The target is a bacterial DUF2790 domain-containing protein.

Target sequence: MNVSKYLVAFVLLGGASFAQAKVSVEKLNEKYQNESTVTMREYAASTGKPAPLIRDYAYGMKIDVAKLVHTTKDISTCGNFKKIMSYEDSQGTLHSVRYTMQGQCVNQR

Starting minibinder sequence: MVKKSKSLLSIKQQAIKIMQSFFYEKESDVREKIEKLLKAAEAALSKKKRRKVRKLMKKIQRNFGPKNILYIFEKLLQFFAELED

Predicted structure:
Amino acid sequence: MNVSKYLVAFVLLGGASFAQAKVSVEKLNEKYQNESTVTMREYAASTGKPAPLIRDYAYGMKIDVAKLVHTTKDISTCGNFKKIMSYEDSQGTLHSVRYTMQGQCVNQR
Amino acid sequence: MVKKSKSLLSIKQQAIKIMQSFFYEKESDVREKIEKLLKAAEAALSKKKRRKVRKLMKKIQRNFGPKNILYIFEKLLQFFAELED
């Protein structure tokens, strides 16, 4: 009886801390993606071009950057976070490419 | 050792070529090419901008790897865009 009460309290404390950190990164990923979408919609309108859709980077994807237009902010985390790089290609077409960045871990060797 | 303003534009074009070939070359060769590129940029720049190049080089060294390849090229492209202004 008493042992199960301690196990429940221990699990709740550990689980809550981990879950809150994950939610914070996901919230920033979403915020920065929304900022990128708004910025590129405005840029596209000002240049008379179609606004780009965000595509996930895949190996072999052609990355032709003639002009860098916008990048999302880095997130301070040990784990993964999303970055979106938005640019004009050599033909003037707008692109937004989302990729995963692994953050800095103190004990990484 | 080239000290022309046009050398910076050539360096930007070389960075784009390295980005396009990254997955077809050895990682150590790509790292060496990027480091040589930034050293050439450092030699062509004013004292203040040289410190920015050194900070960028450390950031790239800290993050170098296939998981972070677009991050590395994003930072290179941002740096060269700032130099054009």

All structures and changes in binding described here are computed, not measured.

## Step 1: Positions 23 and 81

Consider the binder mutations Phe23→Leu and Ala81→Gln, which together greatly improve predicted binding. In a binder loop, Phe23 lies against target Tyr57 and Tyr59, whereas Leu23 meets Tyr59 and Gly60. In helix 4, Ala81 has no lasting contact, but the longer, polar Gln81 rests on target Leu68 and hydrogen-bonds to its backbone. That added anchor plausibly helps, although the mutations are not separated. Both enter the working design.

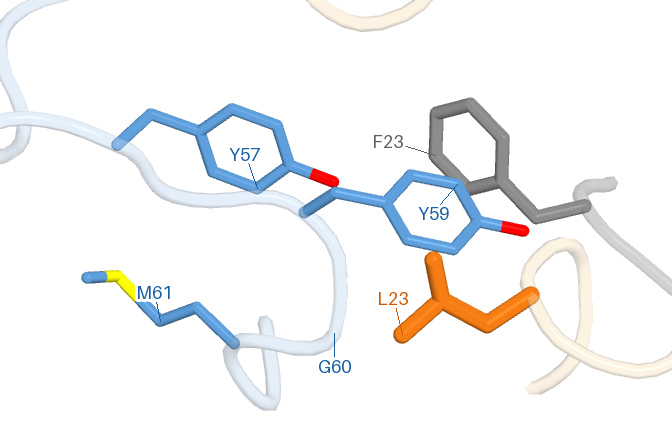
Phe23→Leu near target Tyr57, Tyr59 and Gly60, with the old side chain gray, the new one orange and target residues blue. Each close-up shows one of several predicted models, with close polar atoms joined by dashes; the discussion ignores those that don't recur across predictions.

## Step 2: Positions 70 and 74

Leu70→Ala with Glu74→Ala is judged a large predicted loss. In binder helix 4, Leu70 contacts target Tyr57 and Tyr99. Glu74 lies against target Thr71 and Met85, forms a salt bridge with Lys83 and hydrogen-bonds to Tyr99. Alanine has neither the reach nor the charge to replace these interactions, and the variant cannot be placed reliably on the target. The pair is discarded.

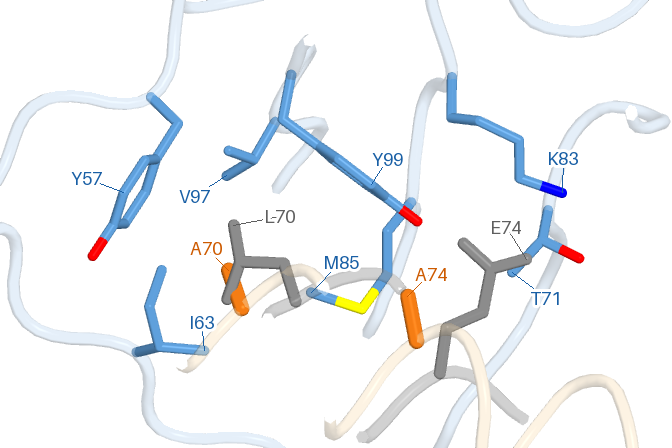
Leu70→Ala and Glu74→Ala near target Tyr57, Lys83, Met85 and Tyr99.

## Step 3: Positions 17 and 70

Against the target, the Lys17→Arg, Leu70→Met variant is predicted to perform on par with the working design. Binder position 17, in helix 1, stays clear of the target. Met70 keeps leucine's contacts with target Tyr57 and Tyr99, suggesting that a flexible hydrophobic chain fits here. Binder Phe73 gains target Ile63 and Met85, while binder Met19 loses Ile63 and Val65. Neither mutation is retained.

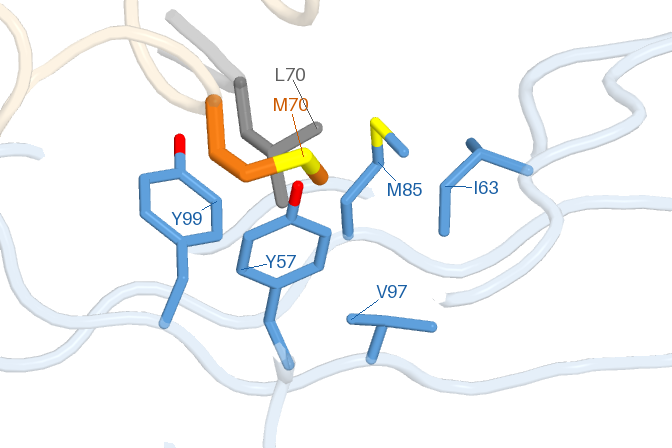
Leu70→Met near target Tyr57, Met85 and Tyr99.

## Step 4: Positions 70 and 74

In the Leu70→Ala, Glu74→Ile mutant, predicted binding is sharply diminished. No dependable binding arrangement emerges. Isoleucine offers hydrophobic bulk at binder position 74 but cannot bond to target Lys83 or Tyr99. Because Ala70 again shortens the side chain facing the target tyrosines, either mutation could be responsible. Both are dropped.

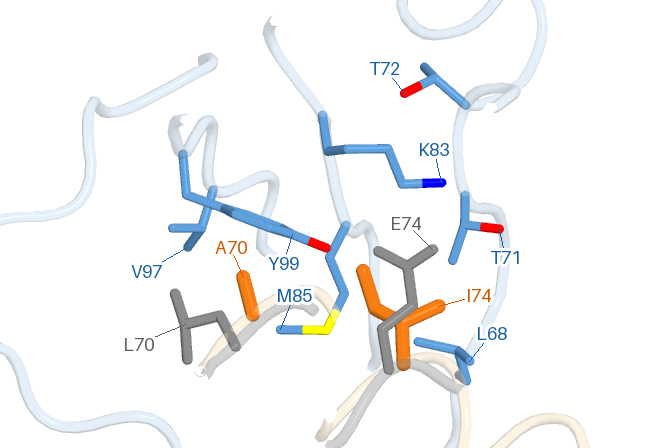
Leu70→Ala and Glu74→Ile, overlaid on the earlier design's pose, near target Thr71, Lys83, Met85 and Tyr99.

## Step 5: Positions 67 and 70

The modelled grip of the Lys67→Ser, Leu70→Asn variant loosens greatly. Its position on the target becomes uncertain. Binder Lys67, in a loop, only grazes target Thr100 and Gln102, so it has little contact to lose. The likelier cost is the polar Asn70 replacing a hydrophobic contact with target Tyr57 and Tyr99. The working design stands.

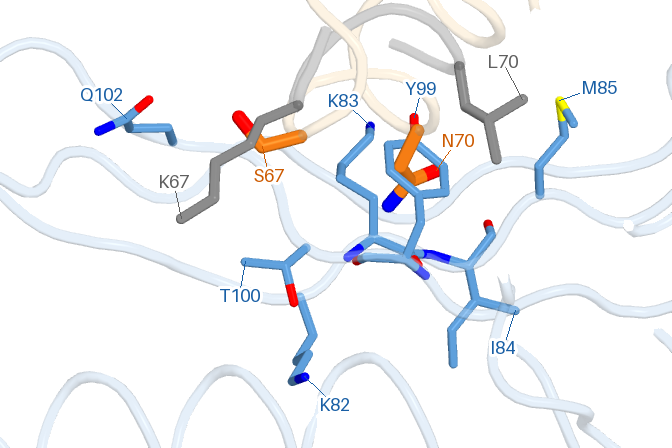
Lys67→Ser and Leu70→Asn, overlaid on the earlier design's pose, near target Tyr99, Thr100 and Gln102.

## Step 6: Positions 63 and 68

Consider Asn63→Ile with Asn68→Ile, which greatly worsens predicted binding. Binder Asn63, in helix 3, and Asn68, in the following loop, both contact target Met101, and Asn68 hydrogen-bonds to the backbone of target Gln102. Ile63 merely brushes Met101, and Ile68 makes no stable contact. Other contacts rearrange, but the lost hydrogen bond, which isoleucine's side chain cannot supply, is a plausible cause. Both asparagines stay.

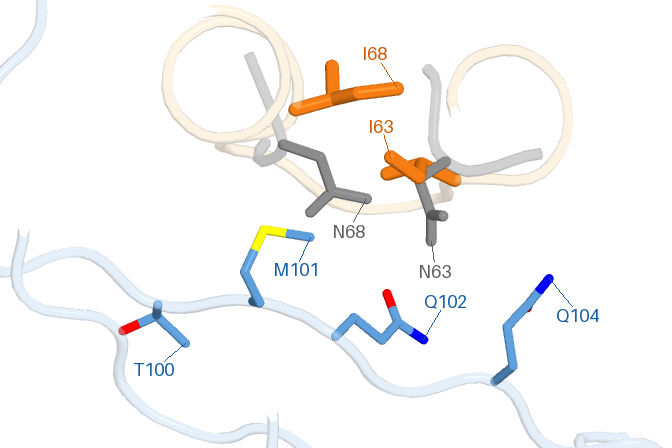
Asn63→Ile and Asn68→Ile near target Met101, Gln102 and Gln104.

## Step 7: Positions 23 and 71

Leu23→Gln with Tyr71→Phe is judged neutral for predicted binding. Binder Gln23 forms hydrogen bonds along target Tyr59, Gly60 and Met61. In helix 4, Phe71 still lies against target Asp74, Tyr99 and Met101, but lacks tyrosine's hydrogen bond to Asp74 and contact with Lys83. Binder Gln78 gains a hydrogen bond to target Thr71. The hydroxyl may be dispensable, or the new bonds may offset its loss. Neither mutation is kept.

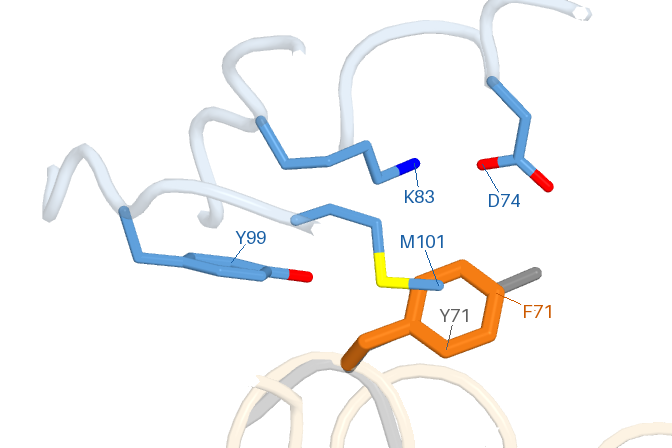
Tyr71→Phe near target Asp74, Lys83, Tyr99 and Met101.

## Step 8: Positions 75 and 81

Against the target, the Lys75→Ile, Gln81→Ala variant is predicted to perform far worse than the working design. No reliable complex is obtained. Binder Lys75, in helix 4, forms a salt bridge with target Asp74, despite lying near the like-charged target Lys83. Isoleucine removes that bridge, while Ala81 gives up the anchor on target Leu68. Both losses may contribute, and the variant is rejected.

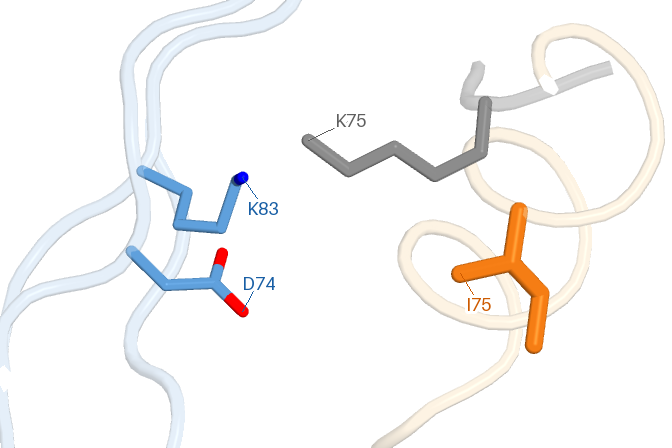
Lys75→Ile near target Asp74 and Lys83.

## Step 9: Positions 22 and 77

In the Phe22→Val, Leu77→Arg mutant, predicted binding is strongly diminished. The binder has no well-defined placement. Its Phe22, in helix 1, only skims target Tyr57, whereas Leu77, in helix 4, sits against target Val65. Putting a charge on that hydrophobic contact is probably costly, though shrinking Phe22 may also matter. Neither is carried forward.

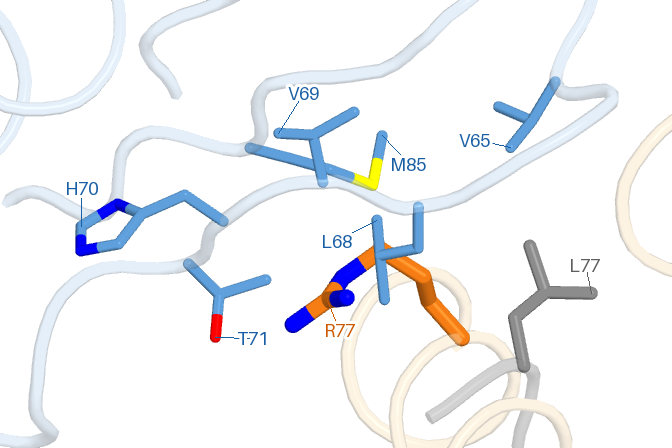
Leu77→Arg, overlaid on the earlier design's pose, near target Val65 and Leu68.

## Step 10: Positions 74 and 81

The modelled grip of the Glu74→Gln, Gln81→Asn variant loosens greatly. Although both mutations are conservative, the binding arrangement becomes uncertain. Binder Gln74 keeps glutamate's shape but lacks the charge that pairs with target Lys83. Asn81 keeps the amide but is a carbon shorter, perhaps too short to reach the backbone of target Leu68. Both are discarded.

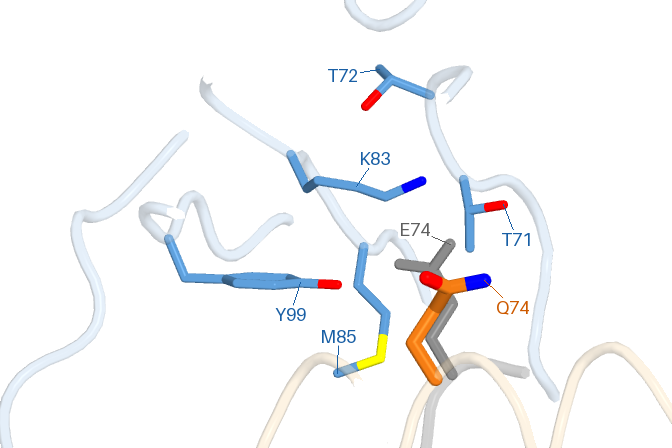
Glu74→Gln near target Thr71, Lys83, Met85 and Tyr99.

## Step 11: Positions 77 and 81

Consider Leu77→Tyr with Gln81→Trp, which greatly weakens predicted binding. Binder Tyr77 leaves target Val65 for Lys67 and Leu68, taking over the hydrogen bond to the Leu68 backbone, while Trp81 finds no lasting contact. The binder shifts, and its Tyr24 engages target Lys62 and Ile63. The two large rings appear to fit poorly here, despite the new contacts. The working design is unchanged.

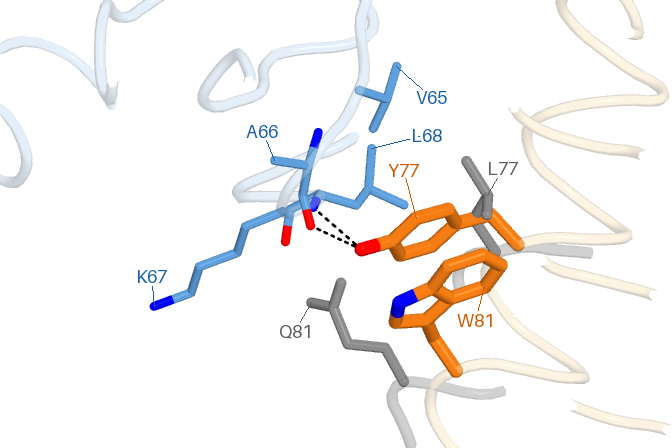
Leu77→Tyr and Gln81→Trp near target Val65, Lys67 and Leu68.

## Step 12: Positions 78 and 81

Gln78→Asn with Gln81→His is judged a large predicted loss. The variant cannot be positioned with confidence. Binder Gln78, in helix 4, only lightly touches target Leu68 and Thr71, and asparagine has less reach. Histidine can form hydrogen bonds, but its rigid ring may not reproduce the geometry of Gln81 at the target Leu68 backbone. Both glutamines stay.

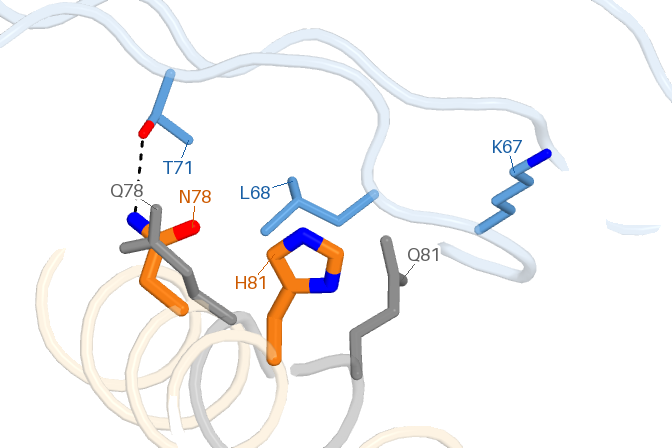
Gln78→Asn and Gln81→His near target Lys67, Leu68 and Thr71.

## Step 13: Positions 31 and 81

Against the target, the Arg31→Lys, Gln81→Glu variant is predicted to perform worse than the working design. Binder position 31, in helix 2, has no stable target contact with either side chain, which points to position 81. Glu81 loses the hydrogen bond and only grazes target Lys67 and Leu68. A likely reason is that glutamine's amide can donate to a backbone carbonyl, whereas a carboxylate cannot. The pair is dropped.

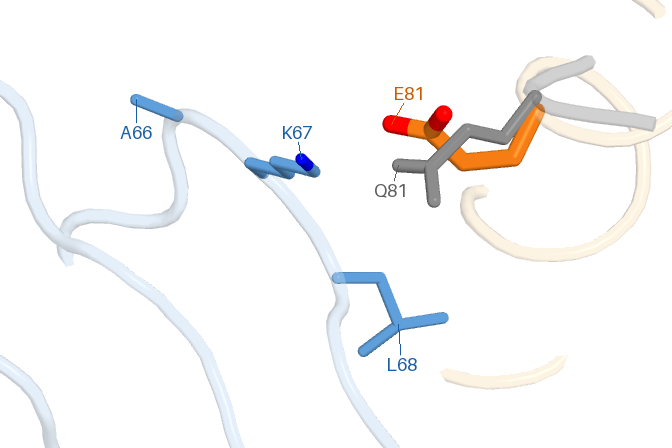
Gln81→Glu near target Ala66, Lys67 and Leu68.

## Step 14: Positions 74 and 78

In the Glu74→His, Gln78→Lys mutant, predicted binding is sharply diminished. No trustworthy arrangement is found. Binder His74 cannot supply a negative charge to target Lys83, and Lys78 brings a positive charge to a position beside target Leu68 and Thr71. The result fits a need for glutamate at 74 without isolating it. Neither mutation is retained.

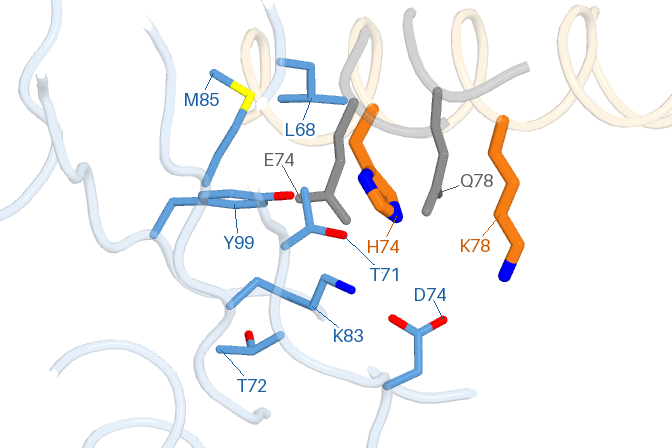
Glu74→His and Gln78→Lys near target Leu68, Thr71, Lys83 and Tyr99.

## Step 15: Positions 20 and 77

The modelled grip of the Gln20→His, Leu77→Arg variant loosens greatly. Its placement is again uncertain. Binder Gln20, in helix 1, hydrogen-bonds to target Asp64, and histidine may disturb that bond. However, Arg77 has now accompanied a large loss with different partners, strengthening the inference that target Val65 prefers a hydrophobic neighbor. The variant is set aside.

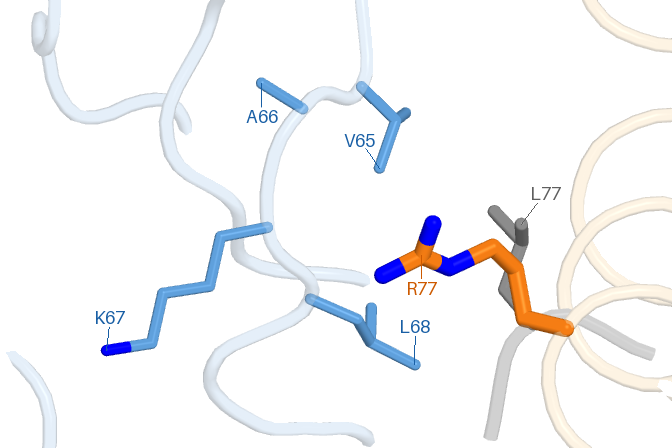
Leu77→Arg near target Val65, Lys67 and Leu68.

## Step 16: Positions 70 and 74

Consider Leu70→Ile with Glu74→Ile, which greatly worsens predicted binding. Binder position 70 stays hydrophobic and similar in size, yet no reliable complex forms in the model. This points toward the lost bonds from binder Glu74 to target Lys83 and Tyr99, although isoleucine's branching near the backbone could also suit helix 4 poorly. Both mutations are rejected.

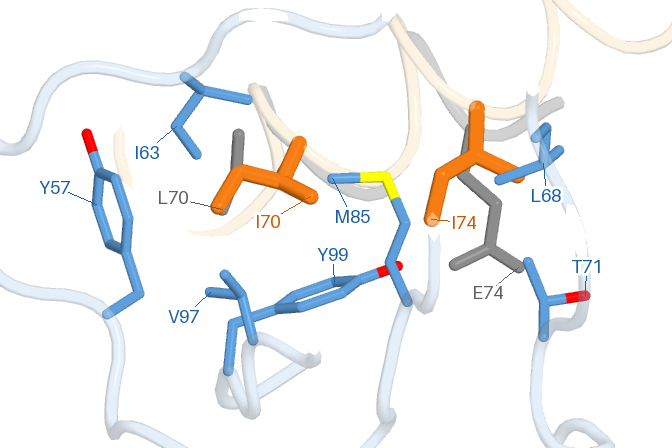
Leu70→Ile and Glu74→Ile near target Tyr57, Thr71, Met85 and Tyr99.

## Step 17: Positions 67 and 71

Lys67→Ser with Tyr71→Asn is judged a large predicted loss. Binder Ser67 hydrogen-bonds to target Gln102, and Asn71 hydrogen-bonds to target Tyr99 while still touching Met101. However, position 71 loses target Asp74 and Lys83, and binder Asn63 loses Met101. Given the tolerance for Phe71 in step 7, the broad aromatic ring seems more valuable than these new bonds, though Ser67 may share the blame. Neither is kept.

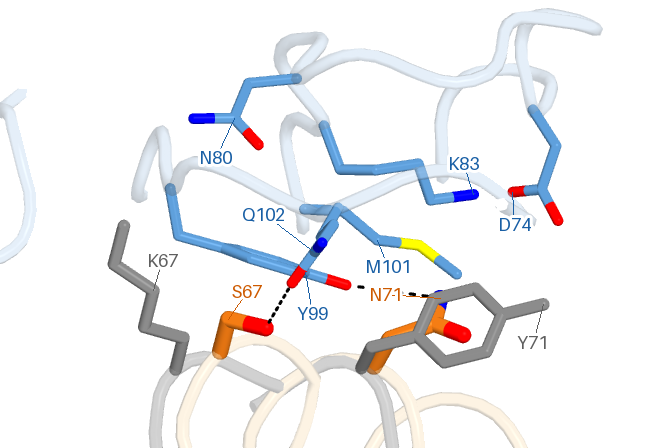
Lys67→Ser and Tyr71→Asn near target Asp74, Tyr99, Met101 and Gln102.

## Step 18: Positions 20 and 67

Against the target, the Gln20→Lys, Lys67→Ile variant is predicted to perform better than the working design. Binder Lys20 gives up the hydrogen bond to target Asp64, but Ile67 settles against target Gln102, which lysine only grazed. Binder Leu23 moves from target Tyr59 to Ile63, and binder Phe73 replaces Met19 on target Ile63 and Val65. Closer packing may explain the gain, although neither mutation is tested alone. Both join the working design.

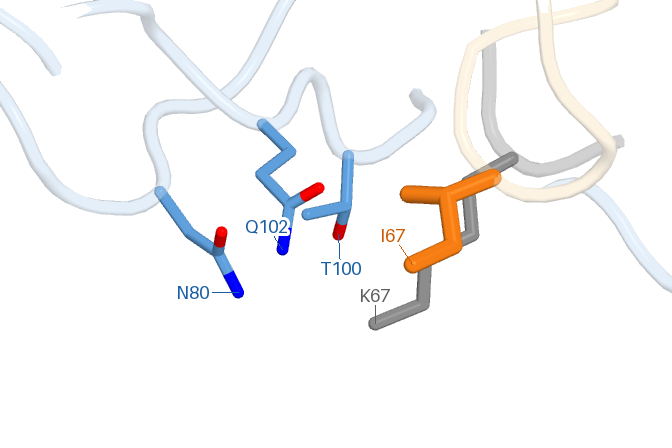
Lys67→Ile near target Thr100 and Gln102.

## Step 19: Positions 63 and 70

In the Asn63→Tyr, Leu70→Met mutant, predicted binding is enhanced. Binder Tyr63 keeps the contact with target Met101 and extends to Gln104, while Met70 preserves those with target Tyr57 and Tyr99. Met70 appeared in a neutral pair in step 3, so the broader tyrosine ring is the likelier contributor, but the background differs and the effect is not isolated. Both are carried forward.

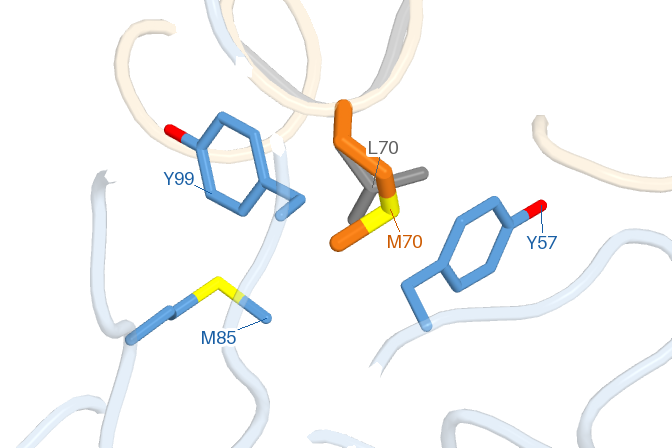
Leu70→Met near target Tyr57, Met85 and Tyr99.

## Final design and target preferences

The best design carries Gln20→Lys, Phe23→Leu, Asn63→Tyr, Lys67→Ile, Leu70→Met and Ala81→Gln. It has a confidently modelled interface and is predicted to bind far better than the starting design.

Final sequence: MVKKSKSLLSIKQQAIKIMKSFLYEKESDVREKIEKLLKAAEAALSKKKRRKVRKLMKKIQRYFGPINIMYIFEKLLQFFQELED

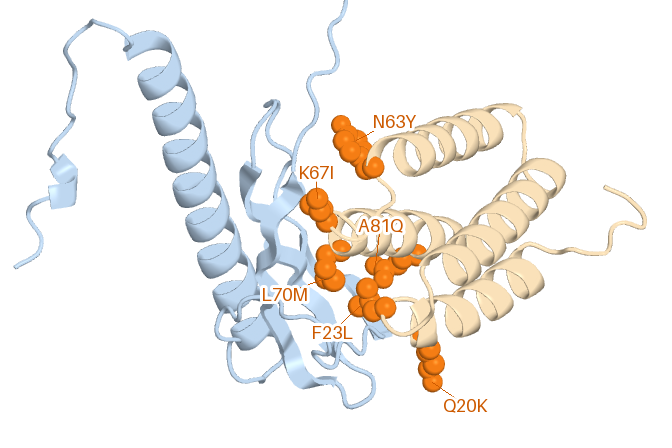
The whole final complex, with the target pale blue, the binder pale orange and side chains that differ from the start as orange spheres.

The predictions favor an interface carried by binder helix 4, with paired mutations leaving individual contributions inferred. Its nonpolar contacts call for leucine or methionine at 70 against target Tyr57 and Tyr99, an aromatic ring at 71 against Tyr99 and Met101, and leucine at 77 against Val65. Binder Phe73 also covers target Ile63, Val65 and Met85. The favored polar residues are glutamate at 74 for target Lys83 and Tyr99, lysine at 75 for target Asp74, and glutamines at 78 and 81 for target Thr71 and the Leu68 backbone, respectively.

Outside that helix, the predictions favor binder Tyr63, Ile67 and Asn68 along target Met101, Gln102 and Gln104, with Asn68 supplying a hydrogen bond to the target backbone. Binder position 23 appears more tolerant. The changes to avoid are small or polar residues at 70, loss of the ring at 71, removal of the charges at 74 or 75, arginine at 77, paired large rings at 77 and 81, and replacement of Asn68 or Gln81. New hydrogen bonds do not reliably improve predicted binding when established packing is lost.